Side-chain edits to a minibinder against a Mycobacteriales DUF302 protein

This site on a DUF302 domain-containing protein from Mycobacteriales poses a mixed chemical problem: a largely nonpolar helical surface lies among charges of both signs, beside an acidic tail.

Target sequence: MSEVTVHRVEHTMTRLNISTGIPFDEFRAAFEAAAPLFDPAPYLKIAERGGSWADVKAEVAAYAPYDLMLYAIIEATPVMAVAGHAGQSVEYLLGNHVIAETMYRHNPNALLYAPLRVLVFTDDAGHAVFGIDQPSTVFAGLDHPDVAATGILLDHKVSGLLRGIGVAVVEQLVPDDE

Starting 64-residue binder: MTMRELLDRLDPEEREEFLRRFVRYFAAYLRIAREVDGEDLSDPEALRRAMRSFFRQLYRLYYR

Folding the sequences together gives this model.
């Protein structure tokens, strides 16, 4: 007789809604350029030639200037417009499989939260709001030093990307200057 | 706030727990930053800046 068992874990995370002040279409174009769409072909070639994890890391660094790629783009605007909503909204999966592996090796639940889920939507002025569950708060919930430390590294990566496309410093993603 | 001022907000048991966590987690952070970014913090000033930054981020994460 097979049994279902449930191991319940509760944890707190912080959602950030970052008002970028950048028109939605402009922000979207910049963001999608800064985080290029994941392409599996180079990694398949590395595997075919018997390459190493170091080869994988070099490929990511050459391809993604901020070390983050898009694994999915989910267009919400057309469906929501049919329902009568005027705003624009796009969901993304933003990540880096090299970074994800540093967490996965300790806890496969890391892949529930990596790649990072991102929502970009319009405010009342038509500017982009960047919505994300703050990586450090998400990964702290997996209760492992390496995973929590990687979550903090990901805060820095997201901050770097946003600054690279012209968004002002998000203080929650970097330390105080004290 | 300085690191000392942040620690002073914690009772003795919390302070000891936080410092143990900080040592373990910062060591992990240095390993991961090197593994992911190739970062080598052999420059003492760069290391001190990273340590201060990580201390504050970790404190904010657990003790806001």
């Amino acid at each position: 007789m097979s049994e279902v068992t449930v191991h319940r874990v509760e944890h707190t995370m912080t959602r950030l809604n970052i008002s970028t002040g950048i028109p939605f279409d402009e922000f979207r174009a910049a963001f999608e350029a800064a985080a290029p769409l994941f392409d599996p072909a180079p990694y398949l070639k590395i595997a075919e030639r018997g390459g190493s994890w170091a080869d994988v890391k070099a490929e990511v660094a050459a391809y993604a200037p901020y070390d983050l790629m898009l694994y999915a783009i989910i267009e919400a605007t057309p469906v929501m417009a049919v329902a009568g909503h005027a705003g624009q909204s796009v969901e993304y999966l933003l990540g880096n499989h090299v970074i994800a592996e540093t967490m996965y090796r300790h806890n496969p639940n890391a892949l529930l939260y990596a790649p990072l889920r991102v929502l970009v939507f319009t405010d009342d002025a038509g500017h982009a709001v960047f919505g994300i569950d703050q990586p450090s708060t998400v990964f702290a919930g997996l209760d492992h030093p390496d995973v929590a430390a990687t979550g903090i590294l990901l805060d820095h990566k997201v901050s770097g990307l946003l600054r690279g496309i012209g968004v002002a410093v998000v203080e929650q993603l970097v330390p105080d200057d004290e | 706030m300085t690191m000392r001022e942040l620690l002073d907000r914690l009772d003795p048991e919390e302070r000891e727990e936080f410092l143990r966590r900080f040592v373990r987690y910062f060591a992990a952070y240095l390993r991961i930053a090197r593994e992911v970014d190739g970062e080598d913090l052999s420059d003492p000033e760069a290391l001190r800046r990273a340590m201060r930054s990580f201390f504050r981020q970790l404190y904010r994460l657990y003790y806001r």

All structures and binding outcomes described here were computed, not measured.

Initially, the binder's second helix set Tyr25, Ala28, Tyr29, Ile32 and Val36 along the target helix spanning Pro145 to Lys157. Its third helix reached target Ile152 and the tail at Pro175.

Candidate 1. The predicted verdict on Tyr29Ala + Leu58Glu + Arg60Gln was a greatly impaired binder, with no reliable placement. Tyr29 had covered target Ala149 and Leu153 and hydrogen-bonded to His156, which alanine cannot replicate. Glu58 also put charge near target Ile152, and Arg60 had rested on Pro175, so blame could not be assigned.

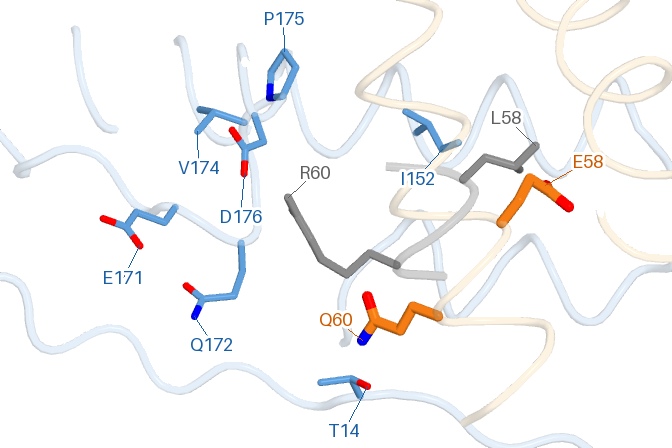
Arg60Gln and Leu58Glu near target Ile152 and Pro175, with old side chains gray, new ones orange and target residues blue. These views use one predicted model apiece and draw its polar contacts as dashes; only those that persist from model to model count as bonds in the text.

Candidate 2. Following Tyr29His + Arg52Leu + Phe54Met, the binder was predicted to bind far more weakly, and its position became uncertain. Arg52 had made no steady contact, so the likelier losses were Tyr29 against target Leu153 and His156, and third-helix Phe54 against Ile152. Histidine offers less reach and nonpolar surface than tyrosine.

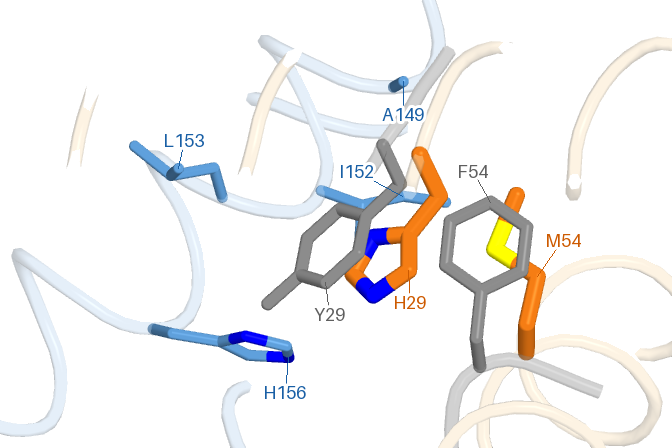
Tyr29His and Phe54Met with target Ala149, Ile152, Leu153 and His156.

Candidate 3. For Met1His + Asp37Trp + Arg60His, the computed call was much weakened binding. Second-helix Asp37 traded its salt bridge with target Lys157 for tryptophan packing against Asp67, Ile99, Leu153 and Lys157. Both histidines lost their predecessors' contacts with the target tail. New contacts elsewhere, including a bridge from binder Glu39 to Lys157, apparently did not compensate.

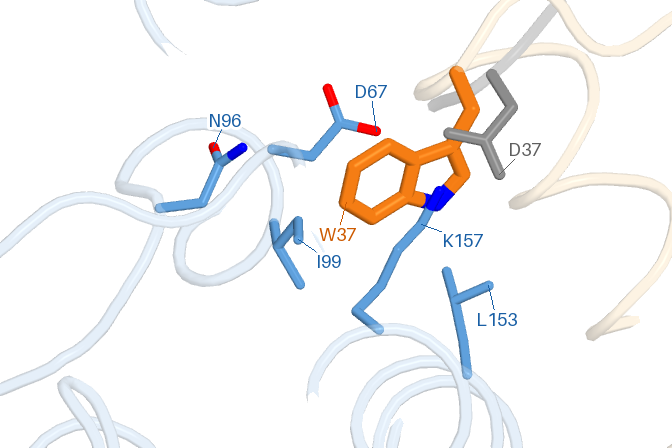
Asp37Trp with target Asp67, Ile99, Leu153 and Lys157.

Candidate 4. Once Arg24Tyr + Ile32Thr + Phe54Tyr was made, the modelled interaction was undermined. The new tyrosines lay against target Pro145 and Ile152, while Thr32 kept Thr150 but exchanged Asp146 for Ala149. Binder Tyr29 lost its hold on target His156. That loss, or threonine's polarity, may have mattered.

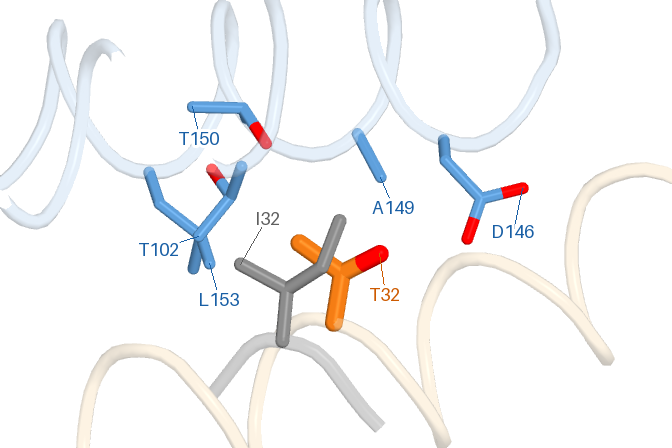
Ile32Thr with target Asp146, Ala149 and Thr150.

Candidate 5. Arg24Glu + Arg34Lys + Arg56Lys, set against the running best, was predicted to be stronger. Third-helix Lys56 kept target Pro175 and added a salt bridge and backbone hydrogen bond to Asp176, while binder Arg49, Arg52 and Arg60 gained tail contacts. Glu24 settled against target Pro145, and Lys34 made no steady contact. Better pairing with the acidic tail was a plausible cause, though no edit was isolated. All three were carried forward.

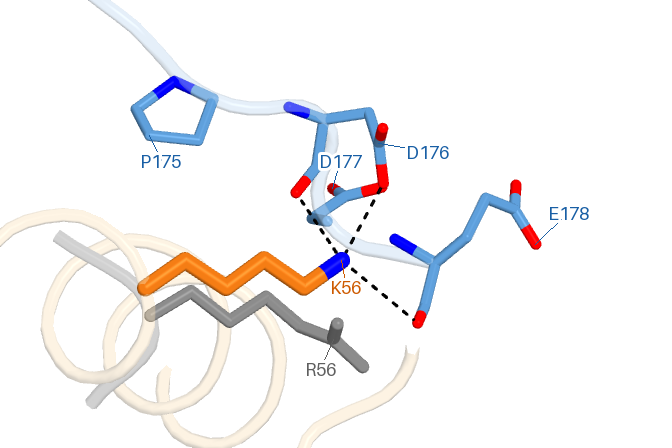
Arg56Lys with target Pro175, Asp176, Asp177 and Glu178.

Candidate 6. The predicted verdict on Thr2Val + Glu24Leu + Ser53Lys was a severely impaired binder, lacking a dependable pose. Thr2 had grazed target Glu178, Glu24 had met Pro145, and Ser53 had sat close to His156, Val174 and Pro175. A long lysine may have crowded that last space.

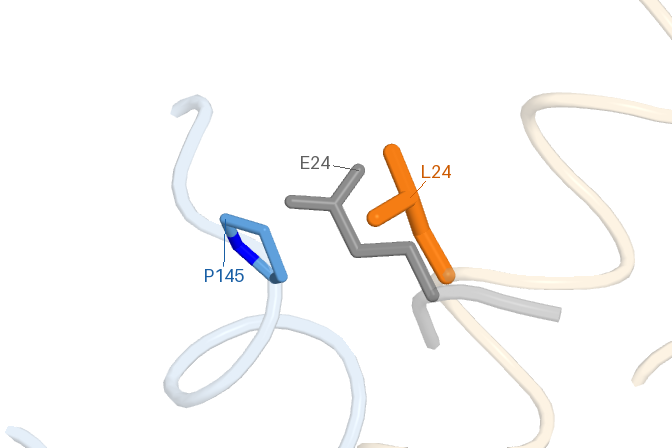
Glu24Leu near target Pro145, with the variant laid onto the earlier design's pose.

Candidate 7. Following Met3Glu + Met51Arg + Gln57Ser, the binder was expected to bind about as strongly as before. Neither methionine nor its replacement steadily touched the target. Binder Ser57 still met target Ile152 and Pro175 but gave up a hydrogen bond to Asp155, which therefore seemed dispensable. The edits were not kept.

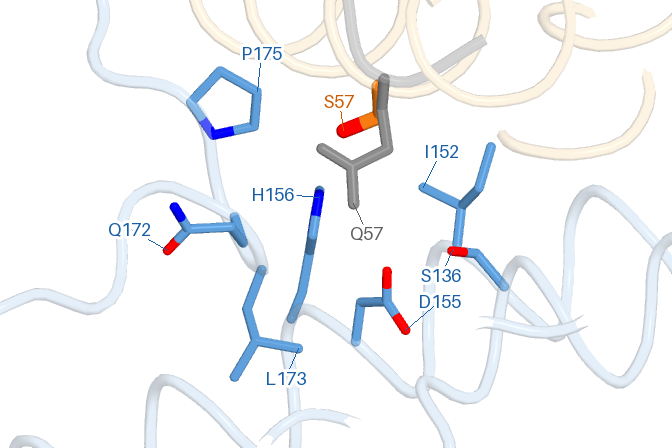
Gln57Ser with target Ile152, Asp155 and Pro175.

Candidate 8. For Ile32Val + Leu58Ser + Arg60Lys, the computed call was sharply weakened binding. Val32 still met target Asp146 and added Thr150, while Ser58, like leucine, only brushed Ile152. Lys60 lost arginine's bonds to target Glu171. Serine might also have destabilized the third helix, but the contacts did not settle the cause.

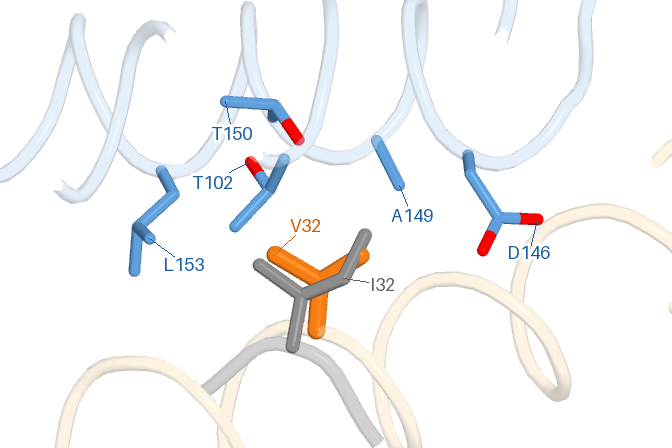
Ile32Val with target Asp146, Thr150 and Leu153.

Candidate 9. Once Thr2Gln + Tyr29Ile + Lys56Tyr was made, the modelled interaction was badly undermined, leaving no trustworthy complex. Isoleucine cannot supply tyrosine's hydrogen bond to target His156, and Tyr56 has no charge to pair with target Asp176. Either loss could have contributed.

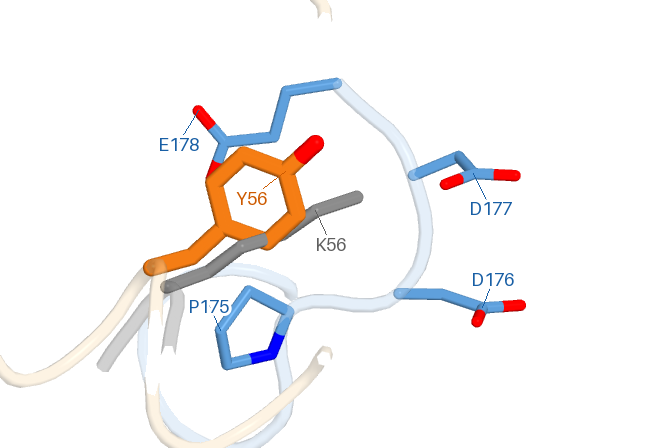
Lys56Tyr with target Pro175, Asp176 and Asp177.

Candidate 10. Glu35Trp + Asp37Leu + Arg49Tyr was predicted to be weaker than the running best. The second helix lost its salt bridges to target Arg105 and Lys157. Instead, Trp35 made a backbone hydrogen bond to target Lys57, and Leu37 took over Ile99 and Leu153 from binder Val36. Tyr49 shifted from target Asp177 to Val174. Charge pairs seemed to have been spent largely on redistributing existing packing.

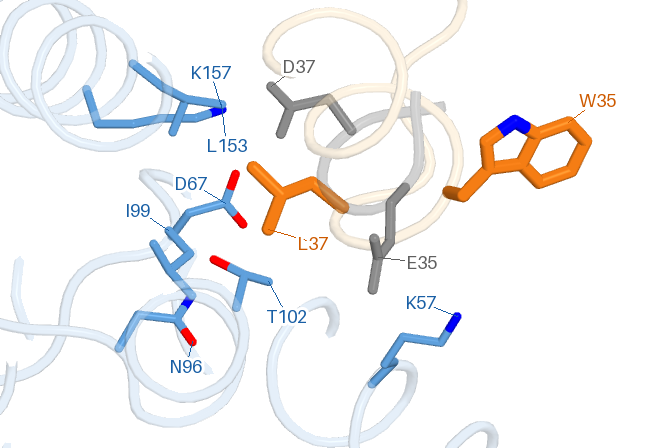
Asp37Leu and Glu35Trp with target Lys57, Ile99, Leu153 and Lys157.

Candidate 11. The predicted verdict on Arg52Glu + Lys56Arg + Leu61Lys was a greatly impaired binder that could not be reliably placed. Arg52 had lain against target Asp177 and Glu178, which would probably repel glutamate. Lys61 brought charge where leucine had covered target Ala140 and Ile152, and Arg56 reversed an earlier edit.

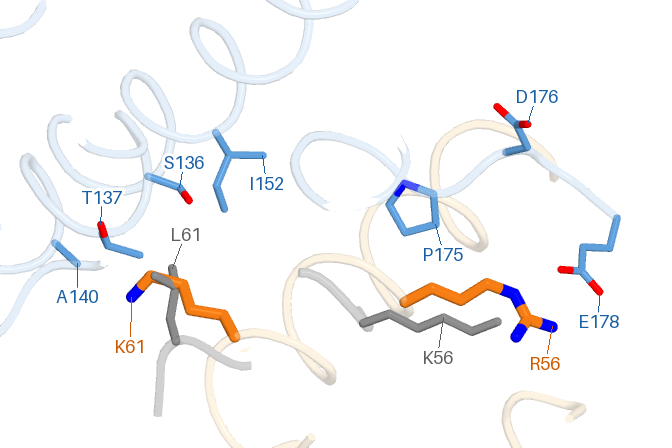
Leu61Lys and Lys56Arg with target Ala140, Ile152 and Asp176.

Candidate 12. Following Thr2Lys + Glu24Leu + Glu35Asp, the binder was predicted to bind more weakly. Lys2 still grazed target Glu178, Leu24 kept Pro145, and Asp35 bridged to both Arg105 and Lys57 of the target. These contacts did not explain the decline. Leu24 permitted a pose here, suggesting that it had not acted alone in candidate 6.

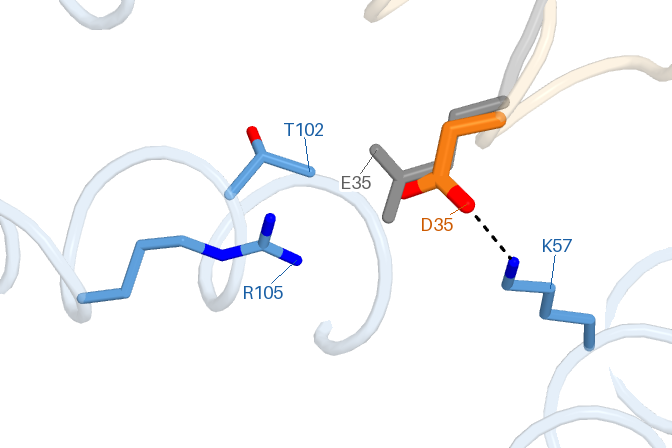
Glu35Asp with target Lys57, Thr102 and Arg105.

Candidate 13. For Ser53Thr + Arg60Gln + Leu61Val, the computed call was improved binding. Along the third helix, Thr53 lightly touched more of the target tail, and Gln60 replaced arginine's contacts at Glu171 and Pro175 with a hydrogen bond to the Gln172 backbone. Val61 kept target Ser136 and Thr137 but released Ala140 and Ile152. Shorter side chains may have seated the helix end better, though no single edit earned the credit. All three were carried forward.

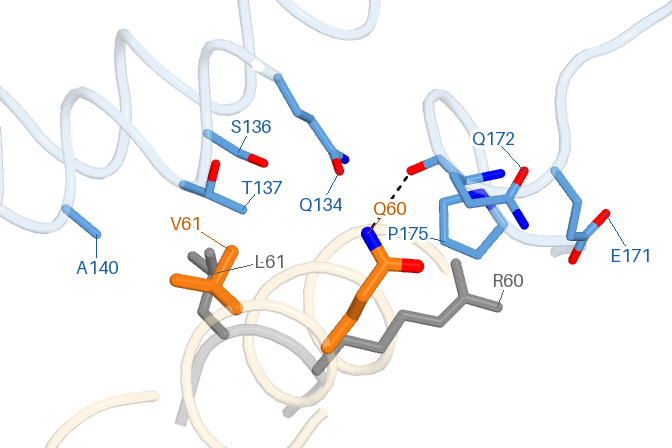
Leu61Val and Arg60Gln with target Ser136, Thr137, Glu171 and Gln172.

Candidate 14. Once Met1Pro + Arg20Ala + Gln57Ser was made, the modelled interaction was roughly preserved. Binder positions 1 and 20 stayed off the interface. Ser57 retained its packing while shedding hydrogen bonds to target Asp155 and the Leu173 backbone, perhaps offset by binder Phe54 reaching target Ala149. The running best stood.

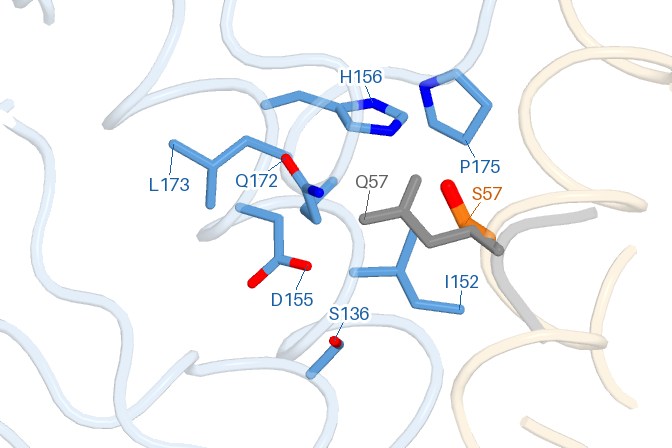
Gln57Ser with target Asp155, Leu173 and Pro175.

Candidate 15. Arg52Tyr + Lys56Arg + Tyr62Arg was predicted to be far weaker than the running best. Tyr52 lost the hydrogen bond to the backbone of target Asp177, Arg56 formed its salt bridge with Glu171 instead of Asp176, and Arg62 left Ala140. The third helix probably suffered from loosening at several points together.

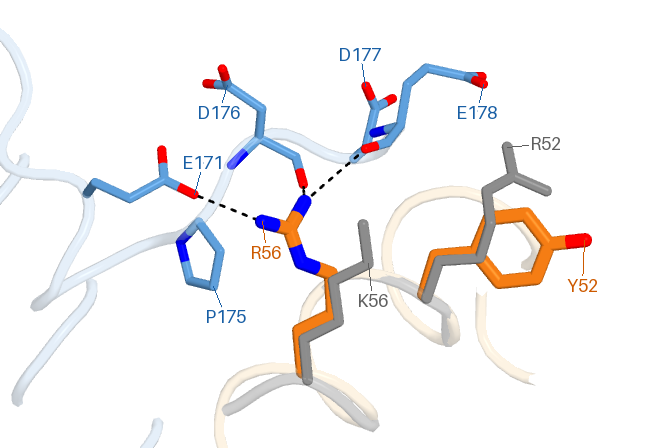
Lys56Arg and Arg52Tyr with target Glu171, Asp176 and Asp177.

Candidate 16. The predicted verdict on Asp11Thr + Glu14Gln + Gln57Ser was a roughly equivalent binder, which was not adopted. The first two positions had no steady target contact before or after. Binder Ser57 again held target Ile152 and Pro175 without glutamine's hydrogen bonds, suggesting that those bonds added little.

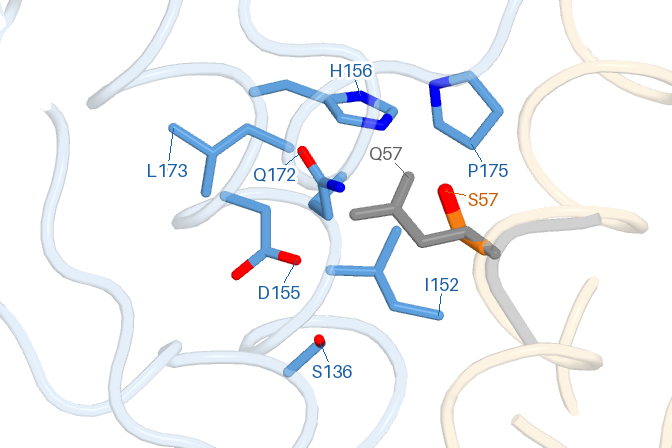
Gln57Ser with target Ile152, Asp155, Leu173 and Pro175.

Candidate 17. Following Tyr29Ile + Glu35Tyr + Val36Met, the binder was expected to bind far more weakly, with no settled orientation. The edits removed the second helix's partners for target His156 and Arg105 and lengthened the side chain facing Ile99 and Leu153. Tyr29 was again implicated, though not isolated.

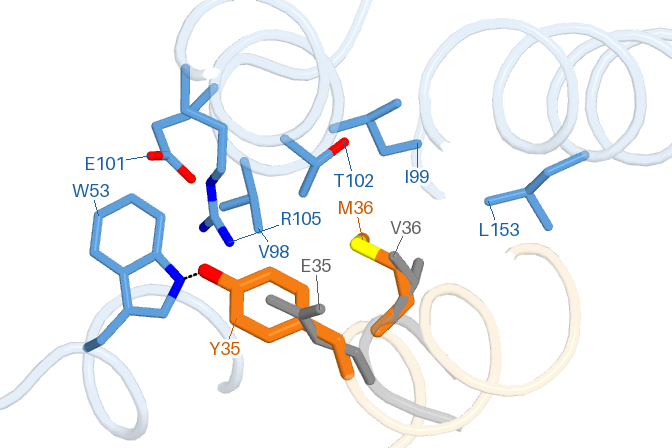
Glu35Tyr and Val36Met with target Ile99, Arg105 and Leu153.

Candidate 13 was the overall best, predicted to bind far better than the start. It carried Arg24Glu + Arg34Lys + Ser53Thr + Arg56Lys + Arg60Gln + Leu61Val.

Final sequence: MTMRELLDRLDPEEREEFLRRFVEYFAAYLRIAKEVDGEDLSDPEALRRAMRTFFKQLYQVYYR

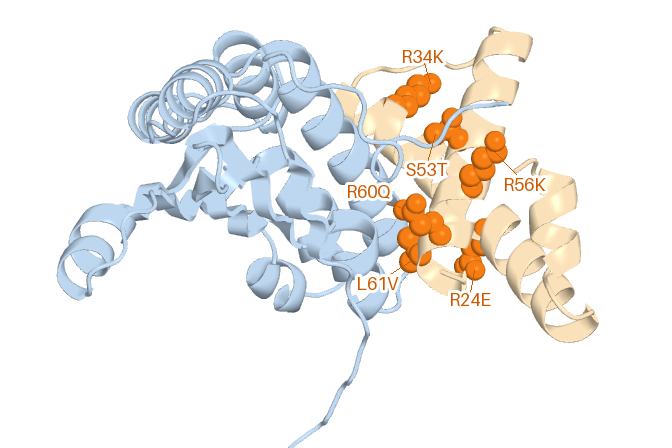
The final complex, with the target pale blue, the binder pale orange and side chains that differ from the start as orange spheres.

On the binder's second helix, the predictions favored tyrosine at 29 against target Ala149, Leu153 and His156, since every candidate replacing it lost a reliable pose. Around it they favored nonpolar packing from Ile32 and Val36, edged by Glu35 and Asp37 facing target Arg105 and Lys157. Binder Tyr25, Ala28 and Arg31 also made contacts but went untested.

On the third helix, they favored Phe54 and Leu58 against target Ile152, Tyr62 against Ala140, and positive Arg52 and Lys56 beside the acidic tail. Modest, uncharged side chains suited binder positions 53, 60 and 61, while 57 tolerated serine. Because edits always came in groups, these preferences remained inferences. The predictions argued against replacing Tyr29, trading the flanking acids for hydrophobic bulk, facing the tail with an acid, or adding charge at binder positions 58, 61 and 62.